Mutating an antibody Fv against a DUF3617 family protein

The starting design is an antibody Fv modelled against a DUF3617 family protein from Paracoccaceae, possibly just one domain of it. All structures and outcomes here come from prediction, and none from a lab measurement.

Target: MKRYILATALLASPVFAEVPPWVGIWTADPDWCQYAELIGGHDPAPIRITQTEVSGLENNCSITGVRSNAQKQYWELTLSCSGEGEQYQDTALLMLDGDDTLWRWFGRGDPFKFIRCEG

Starting Fv: VH: QVQLKQSGPGLVQPSQSLSITCTVSGFSLTKFMIHWVRQSPGKGLEWLGVIYVNGETDYNTPFTSRLSINKDNSKSQVFFKMNSLQSNDTAIYYCARTRGQFASGLAYWGQGTLVTVSA VL: DILLTQSPVILSVSPGERVSFSCRASQSVSQYLHWYQQRTNGSPRLLIKYAFMLLDGIPSRFSGSGSGTDFTLSINSVESEDIADYYCQQRFSGISTFGAGTKLELK

The predicted pose of the binder on its target:
């Protein structure tokens, strides 16, 4: 039993892998942040972006790819989405302005402005 | 497959109560909230309120003292009750649902219930 | 409450013409403005969400633009089935509100 326990040297980093800055709870209005635990069941509500998922809009999406510029100022997320019985591919173009503002452009019109909810 | 079906037209005496049942199909009231909107010649389209997934409600300010929205998740029914009707409450009353959250538009509407308040 | 002012009240056009509907908000609603079509005896039908995103099944002759306070719905070539009333709605701040509508009719 104990001889099969591999060394945990894989946890050599004192901090987990650096979390991308676009991960978080993001909102159009700070007052919506109180509904962060109700994403999927309340409107209005913020959106949640994890390293693997985007949720809280009209769909739920898995993140299947990430590209960024060398300066880590903008990201292109490749998404695999489902909603209302459909499956489809999508792209999220994200830009950060400081620690607290995220812009998402949907390929047309003005980008959407999001503000980080405080955890 | 998403449908919202409302109880039929109503004639209501002044000072009486209005009751409308919105019966939903193709989705669960444990996952989606239901909005109420009315349409009248005098005020056009007016948002009245919403019942959230957890059963809490928000009402448009003029209606807070006389509007009550409840639901039965197991019967897929939402119950709209408004007290103390007057002639200016004559309108078509709708239940409606968004496709998702994030302050989205009302993508699904009931057929409407014409309510006439006699003089 | 945010006031939405739609203009004009009535649009009279010939088939095949381009037409534009205006909606102005009394304060910024960012992109949280939605457009509806309502045909006679019908419920409102969501055409465009978030100022510019067409719903599935809406013909590509419809388009939306704007952000903040000034918004436009356009039909690039009007068809007879487009005869309806058109409404804007904001869901950004406070209690949701609707415009008074613009009626589209054929000459």
């Amino acid at each position: 039993m104990k001889r099969y326990i591999l060394a945990t040297a894989l946890l050599a980093s004192p901090v987990f892998a650096e979390v991308p800055p676009w991960v978080g709870i993001w909102t159009a209005d700070p007052d919506w942040c109180q509904y962060a635990e109700l994403i999927g069941g309340h409107d209005p509500a913020p959106i949640r972006i994890t390293q693997t998922e985007v949720s809280g809009l009209e769909n739920n999406c898995s993140i299947t790819g990430v590209r960024s510029n060398a300066q880590k100022q903008y990201w292109e997320l490749t998404l695999s989405c489902s909603g209302e019985g459909e499956q489809y591919q999508d792209t999220a173009l994200l830009m950060l302005d400081g620690d607290d503002t995220l812009w998402r452009w949907f390929g047309r019109g003005d980008p959407f402005k999001f503000i980080r909810c405080e955890g | 497959q998403v449908q919202l079906k409302q109880s039929g037209p109503g004639l209501v005496q002044p000072s009486q109560s209005l009751s409308i049942t919105c019966t939903v199909s193709g989705f669960s009231l444990t996952k989606f909230m239901i909005h109420w909107v009315r349409q009248s010649p005098g005020k056009g389209l007016e948002w009245l309120g919403v019942i959230y997934v957890n059963g809490e409600t928000d009402y448009n300010t003029p209606f807070t003292s006389r509007l009550s929205i409840n639901k039965d998740n197991s019967k897929s029914q939402v119950f709209f009750k408004m007290n103390s009707l007057q002639s200016n409450d004559t309108a078509i009353y709708y239940c409606a649902r968004t496709r998702g959250q994030f302050a989205s538009g009302l993508a699904y509407w009931g057929q409407g219930t014409l309510v006439t308040v006699s003089a | 409450d945010i006031l939405l002012t739609q203009s004009p009240v009535i649009l009279s056009v010939s088939p095949g013409e381009r037409v534009s509907f205006s909606c102005r908000a009394s304060q910024s609603v960012s992109q949280y403005l939605h457009w509806y079509q309502q045909r006679t005896n019908g419920s409102p039908r969501l055409l465009i969400k978030y100022a510019f995103m067409l719903l599935d099944g809406i013909p590509s002759r419809f388009s939306g633009s704007g952000s903040g306070t000034d918004f436009t719905l356009s039909i690039n070539s009007v068809e007879s089935e487009d005869i309806a009333d058109y409404y804007c709605q904001q869901r950004f701040s406070g209690i949701s509100t609707f415009g008074a509508g613009t009626k589209l009719e054929l000459k």

Binder residues are marked HC (heavy chain) or LC (light chain) and numbered sequentially along each chain; unmarked residues are the target's.

The HC covers the G40 to D43 loop, and its CDR-H3 reaches a hydrophobic patch around L57 as well as the acidic E58 and E84. The LC lies over F106 and F112, with LC K49 and LC R91 forming salt bridges to E58 and D43. Each step is compared with the best design so far, called the reference.

1. The mutations are HC Y52H, LC F52G and LC R91W. The original side chains touch H42, the F106/R108/F112 patch and D43, respectively. The predicted effect is strongly negative. The histidine gains a backbone hydrogen bond to D43, but glycine leaves the patch nearly bare and tryptophan cannot form the salt bridge. Those losses probably dominate.

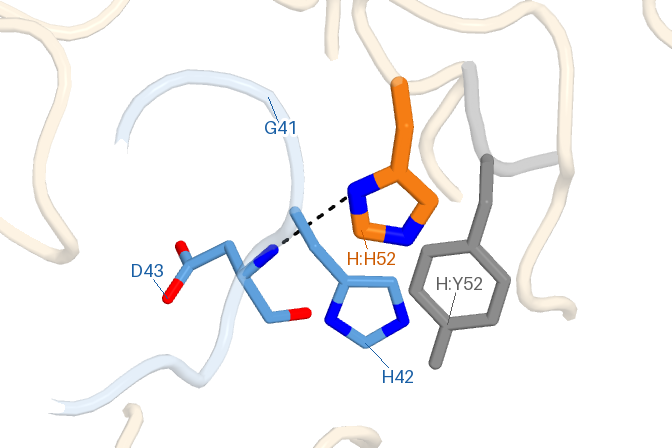
HC Y52H near G41, H42 and D43, with the old side chain gray, the new one orange and target residues blue. In every panel, a dashed line is a polar contact in that particular model; only those that persist from model to model count as bonds in the text.

2. HC D58H changes a residue with no stable contact, while HC F102G removes a ring lying against W32, P46, I47, L57 and F114. The pair is predicted to be advantageous and becomes the reference. The glycine only grazes the target and the histidine stays clear, but LC Y50 now packs against L57 and hydrogen-bonds to its backbone. Removing bulk may let the LC settle closer, though neither mutation is tested alone.

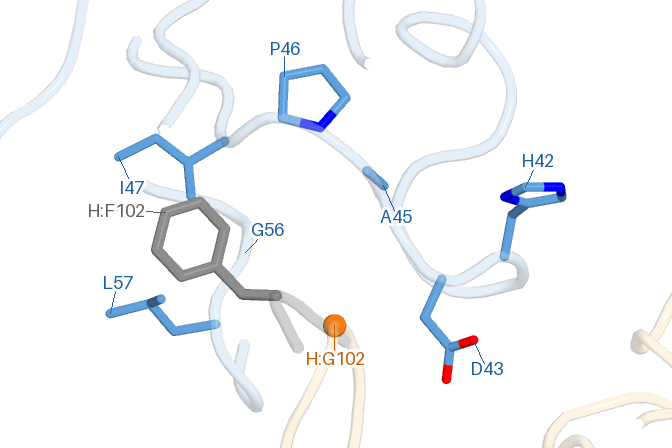
HC F102G among target residues including D43, P46, I47 and L57.

3. Next come HC V53T, at a contact with G41, and LC Y50D and LC F52Y, whose original rings cover L57 and F106, respectively, and share F112. These are predicted to be severely damaging. No reliable bound arrangement emerges, so contacts cannot explain the result. Putting aspartate on a hydrophobic patch near acidic E58 is a plausible culprit.

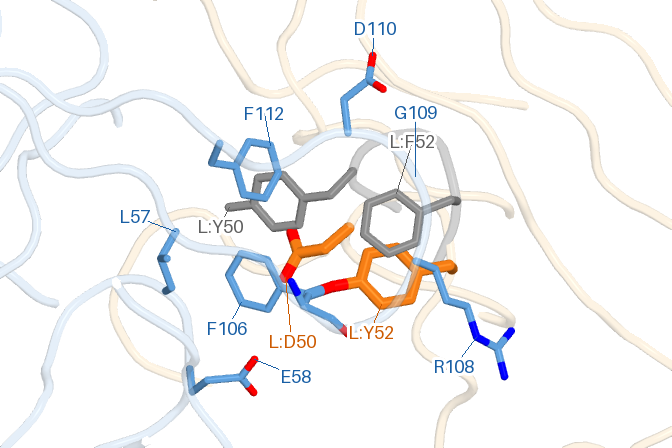
LC F52Y and LC Y50D near L57, E58, F106 and F112.

4. HC M33N replaces a methionine resting on G41, H42 and D43, and LC G94K adds a side chain where glycine just brushes P44. Together they are expected to enhance affinity, and both are kept. The asparagine hydrogen-bonds to D43 and the G41 backbone, while the lysine lies along H42 and P44. A small amide plausibly suits this polar loop better than methionine does.

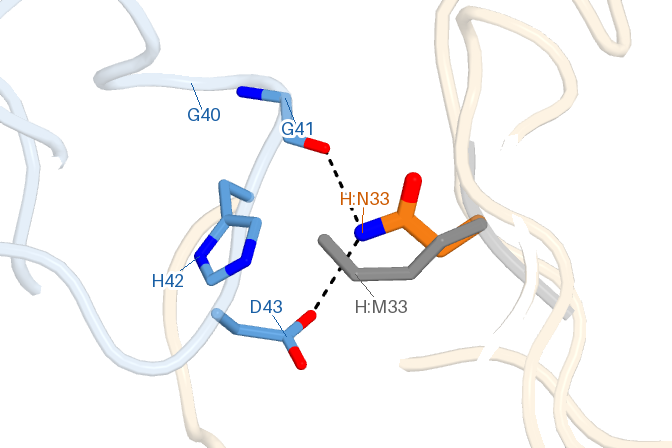
HC M33N beside the G40 to D43 loop.

5. HC Y108R and LC Y32H replace tyrosines that contact E84 and the A28/W32 pair, respectively. Predicted affinity falls sharply. Arginine does form a salt bridge with E84, but histidine keeps only W32, and LC Q31 and LC Y50 lose backbone hydrogen bonds to P111 and L57. The added charge pair apparently cannot offset a loosened LC.

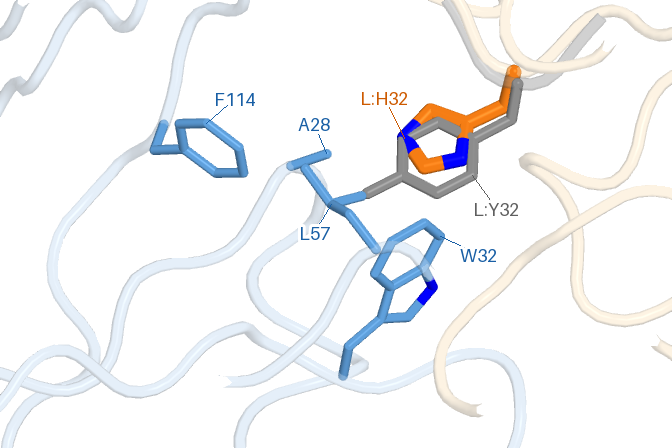
LC Y32H with A28, W32, L57 and F114.

6. This step combines HC V53T, HC T98L and LC F92M. The valine touches G41, the threonine skims E84, and the phenylalanine covers A28, D29 and W32. The predicted effect is negative. Leucine reaches D43, but the new threonine hardly meets G41 and methionine gives up D29. Weaker packing at those two sites may be the cost.

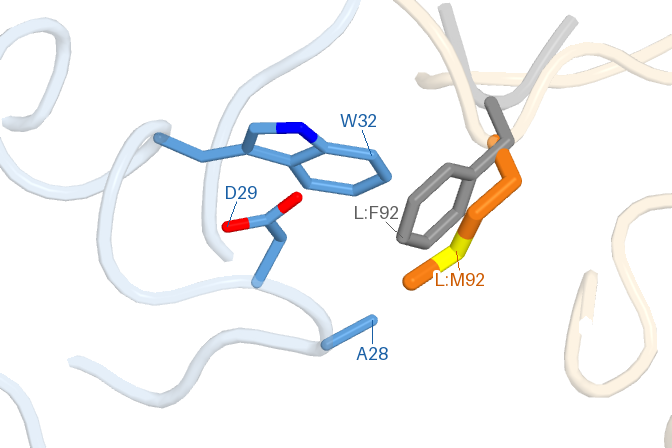
LC F92M next to A28, D29 and W32.

7. HC Y52L and HC Y108L exchange tyrosines for leucines. In the reference, the first packs against H42 and hydrogen-bonds to the D43 backbone, while the second rests on E84. The pair is expected to reduce affinity. HC L52 retains only H42, and HC L108 loses steady contact. These polar surroundings may need more than a purely hydrophobic side chain.

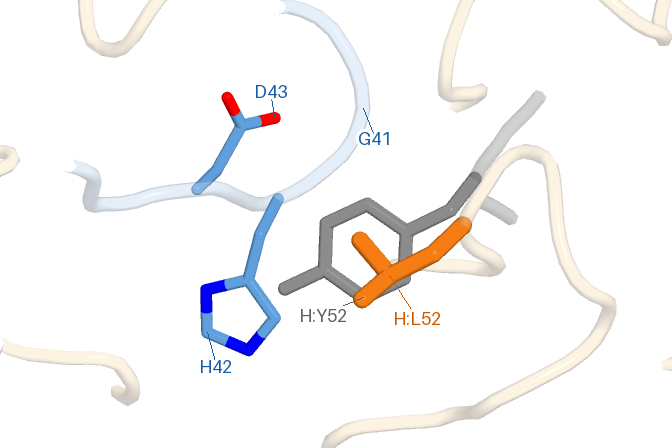
HC Y52L alongside G41, H42 and D43.

8. HC Y52F and HC Y108F remove just the hydroxyls from those same tyrosines, and LC F92Y adds one to the ring over A28, D29 and W32. The set is predicted to be damaging. LC Y92 gains a hydrogen bond to D29 but leaves A28, and the D43 backbone bond and E84 contact vanish as they do with leucine. This suggests that at least one HC hydroxyl matters.

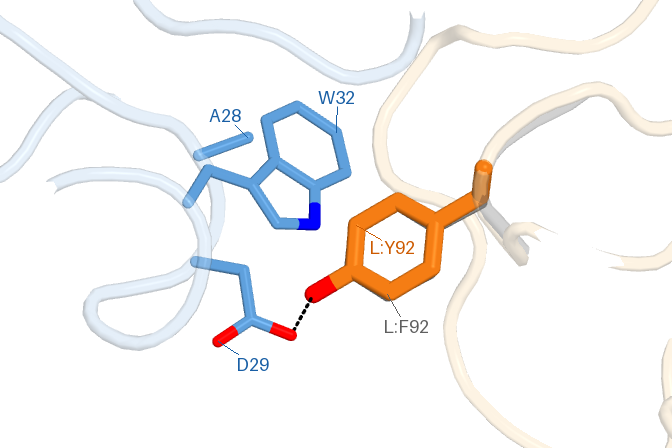
LC F92Y near A28, D29 and W32.

9. Of the residues changed by HC I34V, HC A103S and HC L106I, only the alanine has a steady contact, with P44. The predicted effect is positive, and all three enter the reference. Serine sits lightly by D43, P44 and L57, the other two remain off the target, and the HC G100 backbone gains a hydrogen bond to E84. A subtle reshaping of CDR-H3 could be responsible.

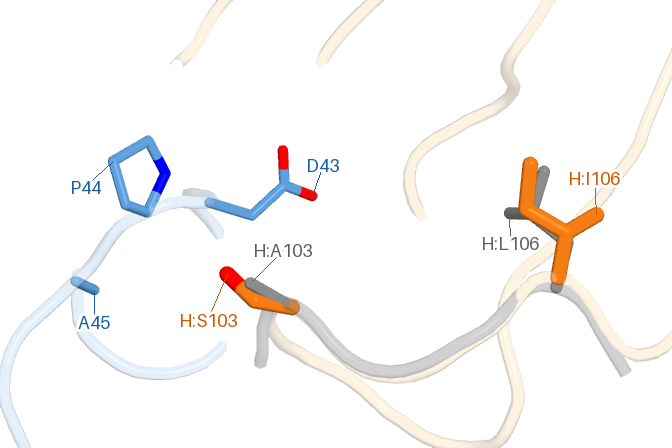
HC A103S and HC L106I, shown with D43, P44 and A45.

10. HC R99K, LC Y50F and LC K94Y alter residues that contact E84, the L57/F112 pair and P44, respectively. They are predicted to be tolerated, with no clear gain, so the reference stays. Lysine makes a salt bridge with E84, and tyrosine reaches D31, Y35 and H42. Phenylalanine still covers L57 and F112, but its predecessor's bond to the L57 backbone is gone, as is the HC G100 bond. Gains and losses seem to cancel.

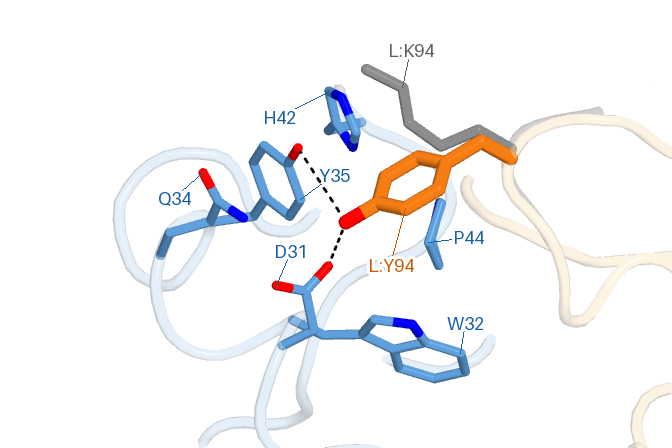
LC K94Y with target residues including D31, Y35, H42 and P44.

11. The mutations are HC S104T, at a hydrogen bond to E58; LC F52Y, on F106, R108, G109 and F112; and LC R91K, at a salt bridge with D43. They are expected to reduce affinity. Threonine preserves the E58 contacts, and lysine keeps the bridge but no longer packs against D43. Tyrosine loses F106 and F112, perhaps because its hydroxyl fits that hydrophobic surface poorly.

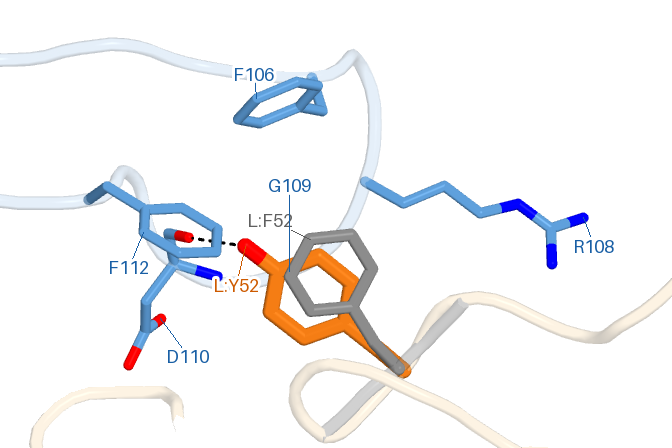
LC F52Y by F106, R108, G109, D110 and F112.

12. HC N33Q lengthens the amide bonded to D43. It comes with HC G102N and LC S30R, where the existing residues only graze the L57 area and A28, respectively. The predicted effect is negative. Glutamine bonds to the D43 backbone, asparagine meets L57, and arginine reaches the backbones of A28 and K113. However, the HC G100 and LC Y50 hydrogen bonds disappear, so the extra bulk may be displacing neighbors.

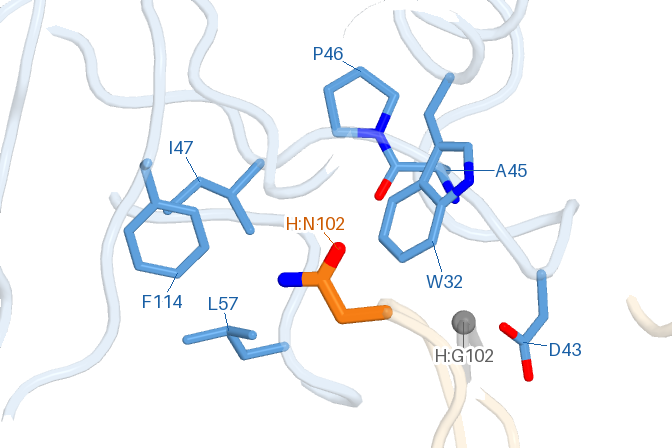
HC G102N near W32, D43, L57 and F114, with the old binder superimposed on the new pose.

13. HC H35G removes a histidine at the fringe of D43. LC Q31F replaces a glutamine that touches F112 and hydrogen-bonds to the D110 and P111 backbone. The pair is predicted to be highly damaging. Phenylalanine packs against L57, F112 and F114 but cannot make those bonds, and the glycine touches nothing. HC N33, HC G100 and HC Y108 also lose hydrogen bonds, suggesting disruption across both chains.

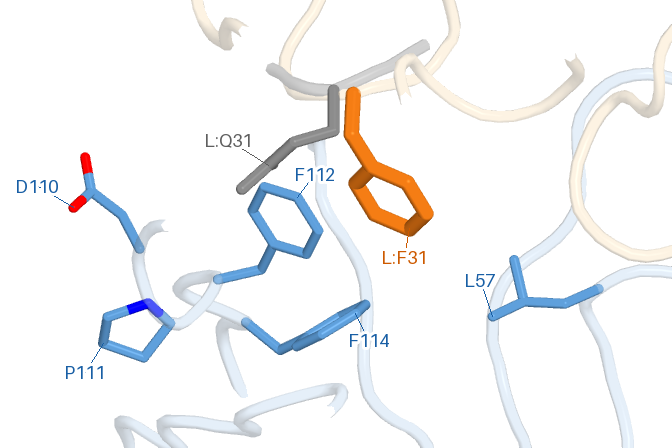
LC Q31F with L57, D110, P111, F112 and F114.

14. HC G102T and HC S103Y enlarge two residues that lightly touch the region around D43 and L57. A large drop in affinity is predicted. Threonine meets A45 and tyrosine meets W32, while LC Y32 loses W32 and the HC N33 and HC G100 hydrogen bonds break. The larger loop tip probably crowds the interface.

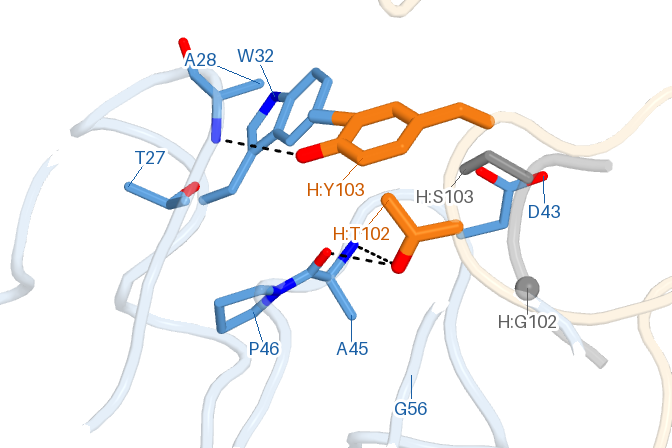
HC S103Y and HC G102T among target residues including W32, D43 and A45.

15. HC F32A trims a ring at the edge of E84, and HC S104R replaces the serine bonded to E58. The predicted effect is strongly negative. Alanine makes no stable contact, and arginine leaves E58 for a salt bridge with D43. HC Y108 and LC Y50 lose their hydrogen bonds too. Arginine may be too long here, or the missing ring may have supported the loops.

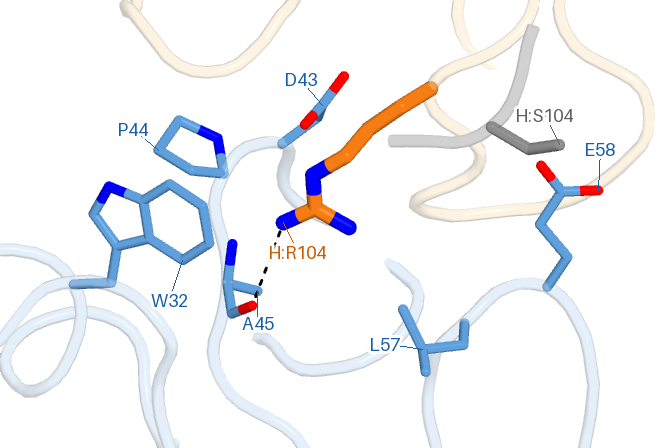
HC S104R near D43, P44, L57 and E58.

16. HC S103K, LC Y50S and LC F92L change the serine near D43 and P44, the ring on L57 and F112, and the ring on D29 and W32. They are expected to reduce affinity greatly. The model finds no dependable pose, leaving no contacts to interpret. Crowding by lysine and the loss of both rings are possible causes.

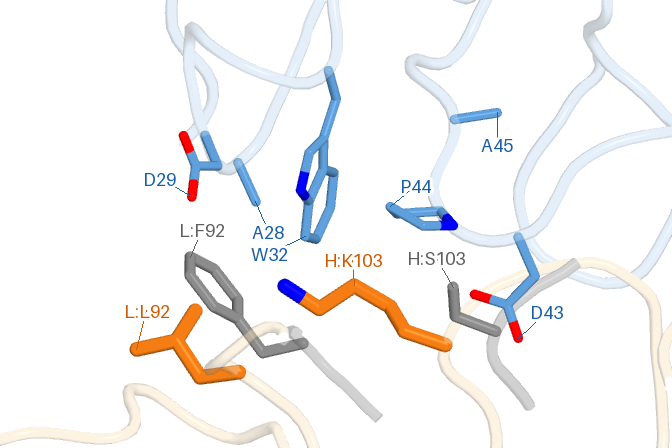
LC F92L and HC S103K, shown with A28, D29, W32, D43 and P44.

The best design is the reference from step 9, carrying HC M33N, HC I34V, HC D58H, HC F102G, HC A103S, HC L106I and LC G94K. It is predicted to be far better than the start, with a confidently modelled interface.

Final Fv: VH: QVQLKQSGPGLVQPSQSLSITCTVSGFSLTKFNVHWVRQSPGKGLEWLGVIYVNGETHYNTPFTSRLSINKDNSKSQVFFKMNSLQSNDTAIYYCARTRGQGSSGIAYWGQGTLVTVSA VL: DILLTQSPVILSVSPGERVSFSCRASQSVSQYLHWYQQRTNGSPRLLIKYAFMLLDGIPSRFSGSGSGTDFTLSINSVESEDIADYYCQQRFSKISTFGAGTKLELK

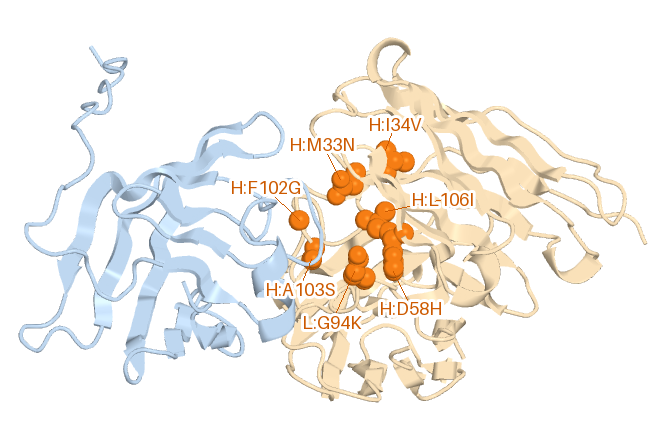
The final complex, with the target pale blue, the binder pale orange and side chains that differ from the start as orange spheres.

Since mutations always come in groups, preferences at single positions are inferences. On the target's acidic side, the predictions favor well-placed polar partners: HC N33, HC Y52 and LC R91 for D43; HC S104 and LC K49 for E58; and HC R97, HC Y108 and the HC G100 backbone for E84.

On the hydrophobic side, they favor LC Y32 and LC F92 against W32, tyrosine or phenylalanine at LC 50 over L57 and F112, and LC F52 on F106 and F112. LC Q31 supplies hydrogen bonds to the neighboring backbone, and LC 94 accommodates lysine or tyrosine by P44.

They also favor small residues at HC 102 to 104. Avoid adding bulk there, stripping the LC rings, or trading established hydrogen bonds for extra packing or a new salt bridge.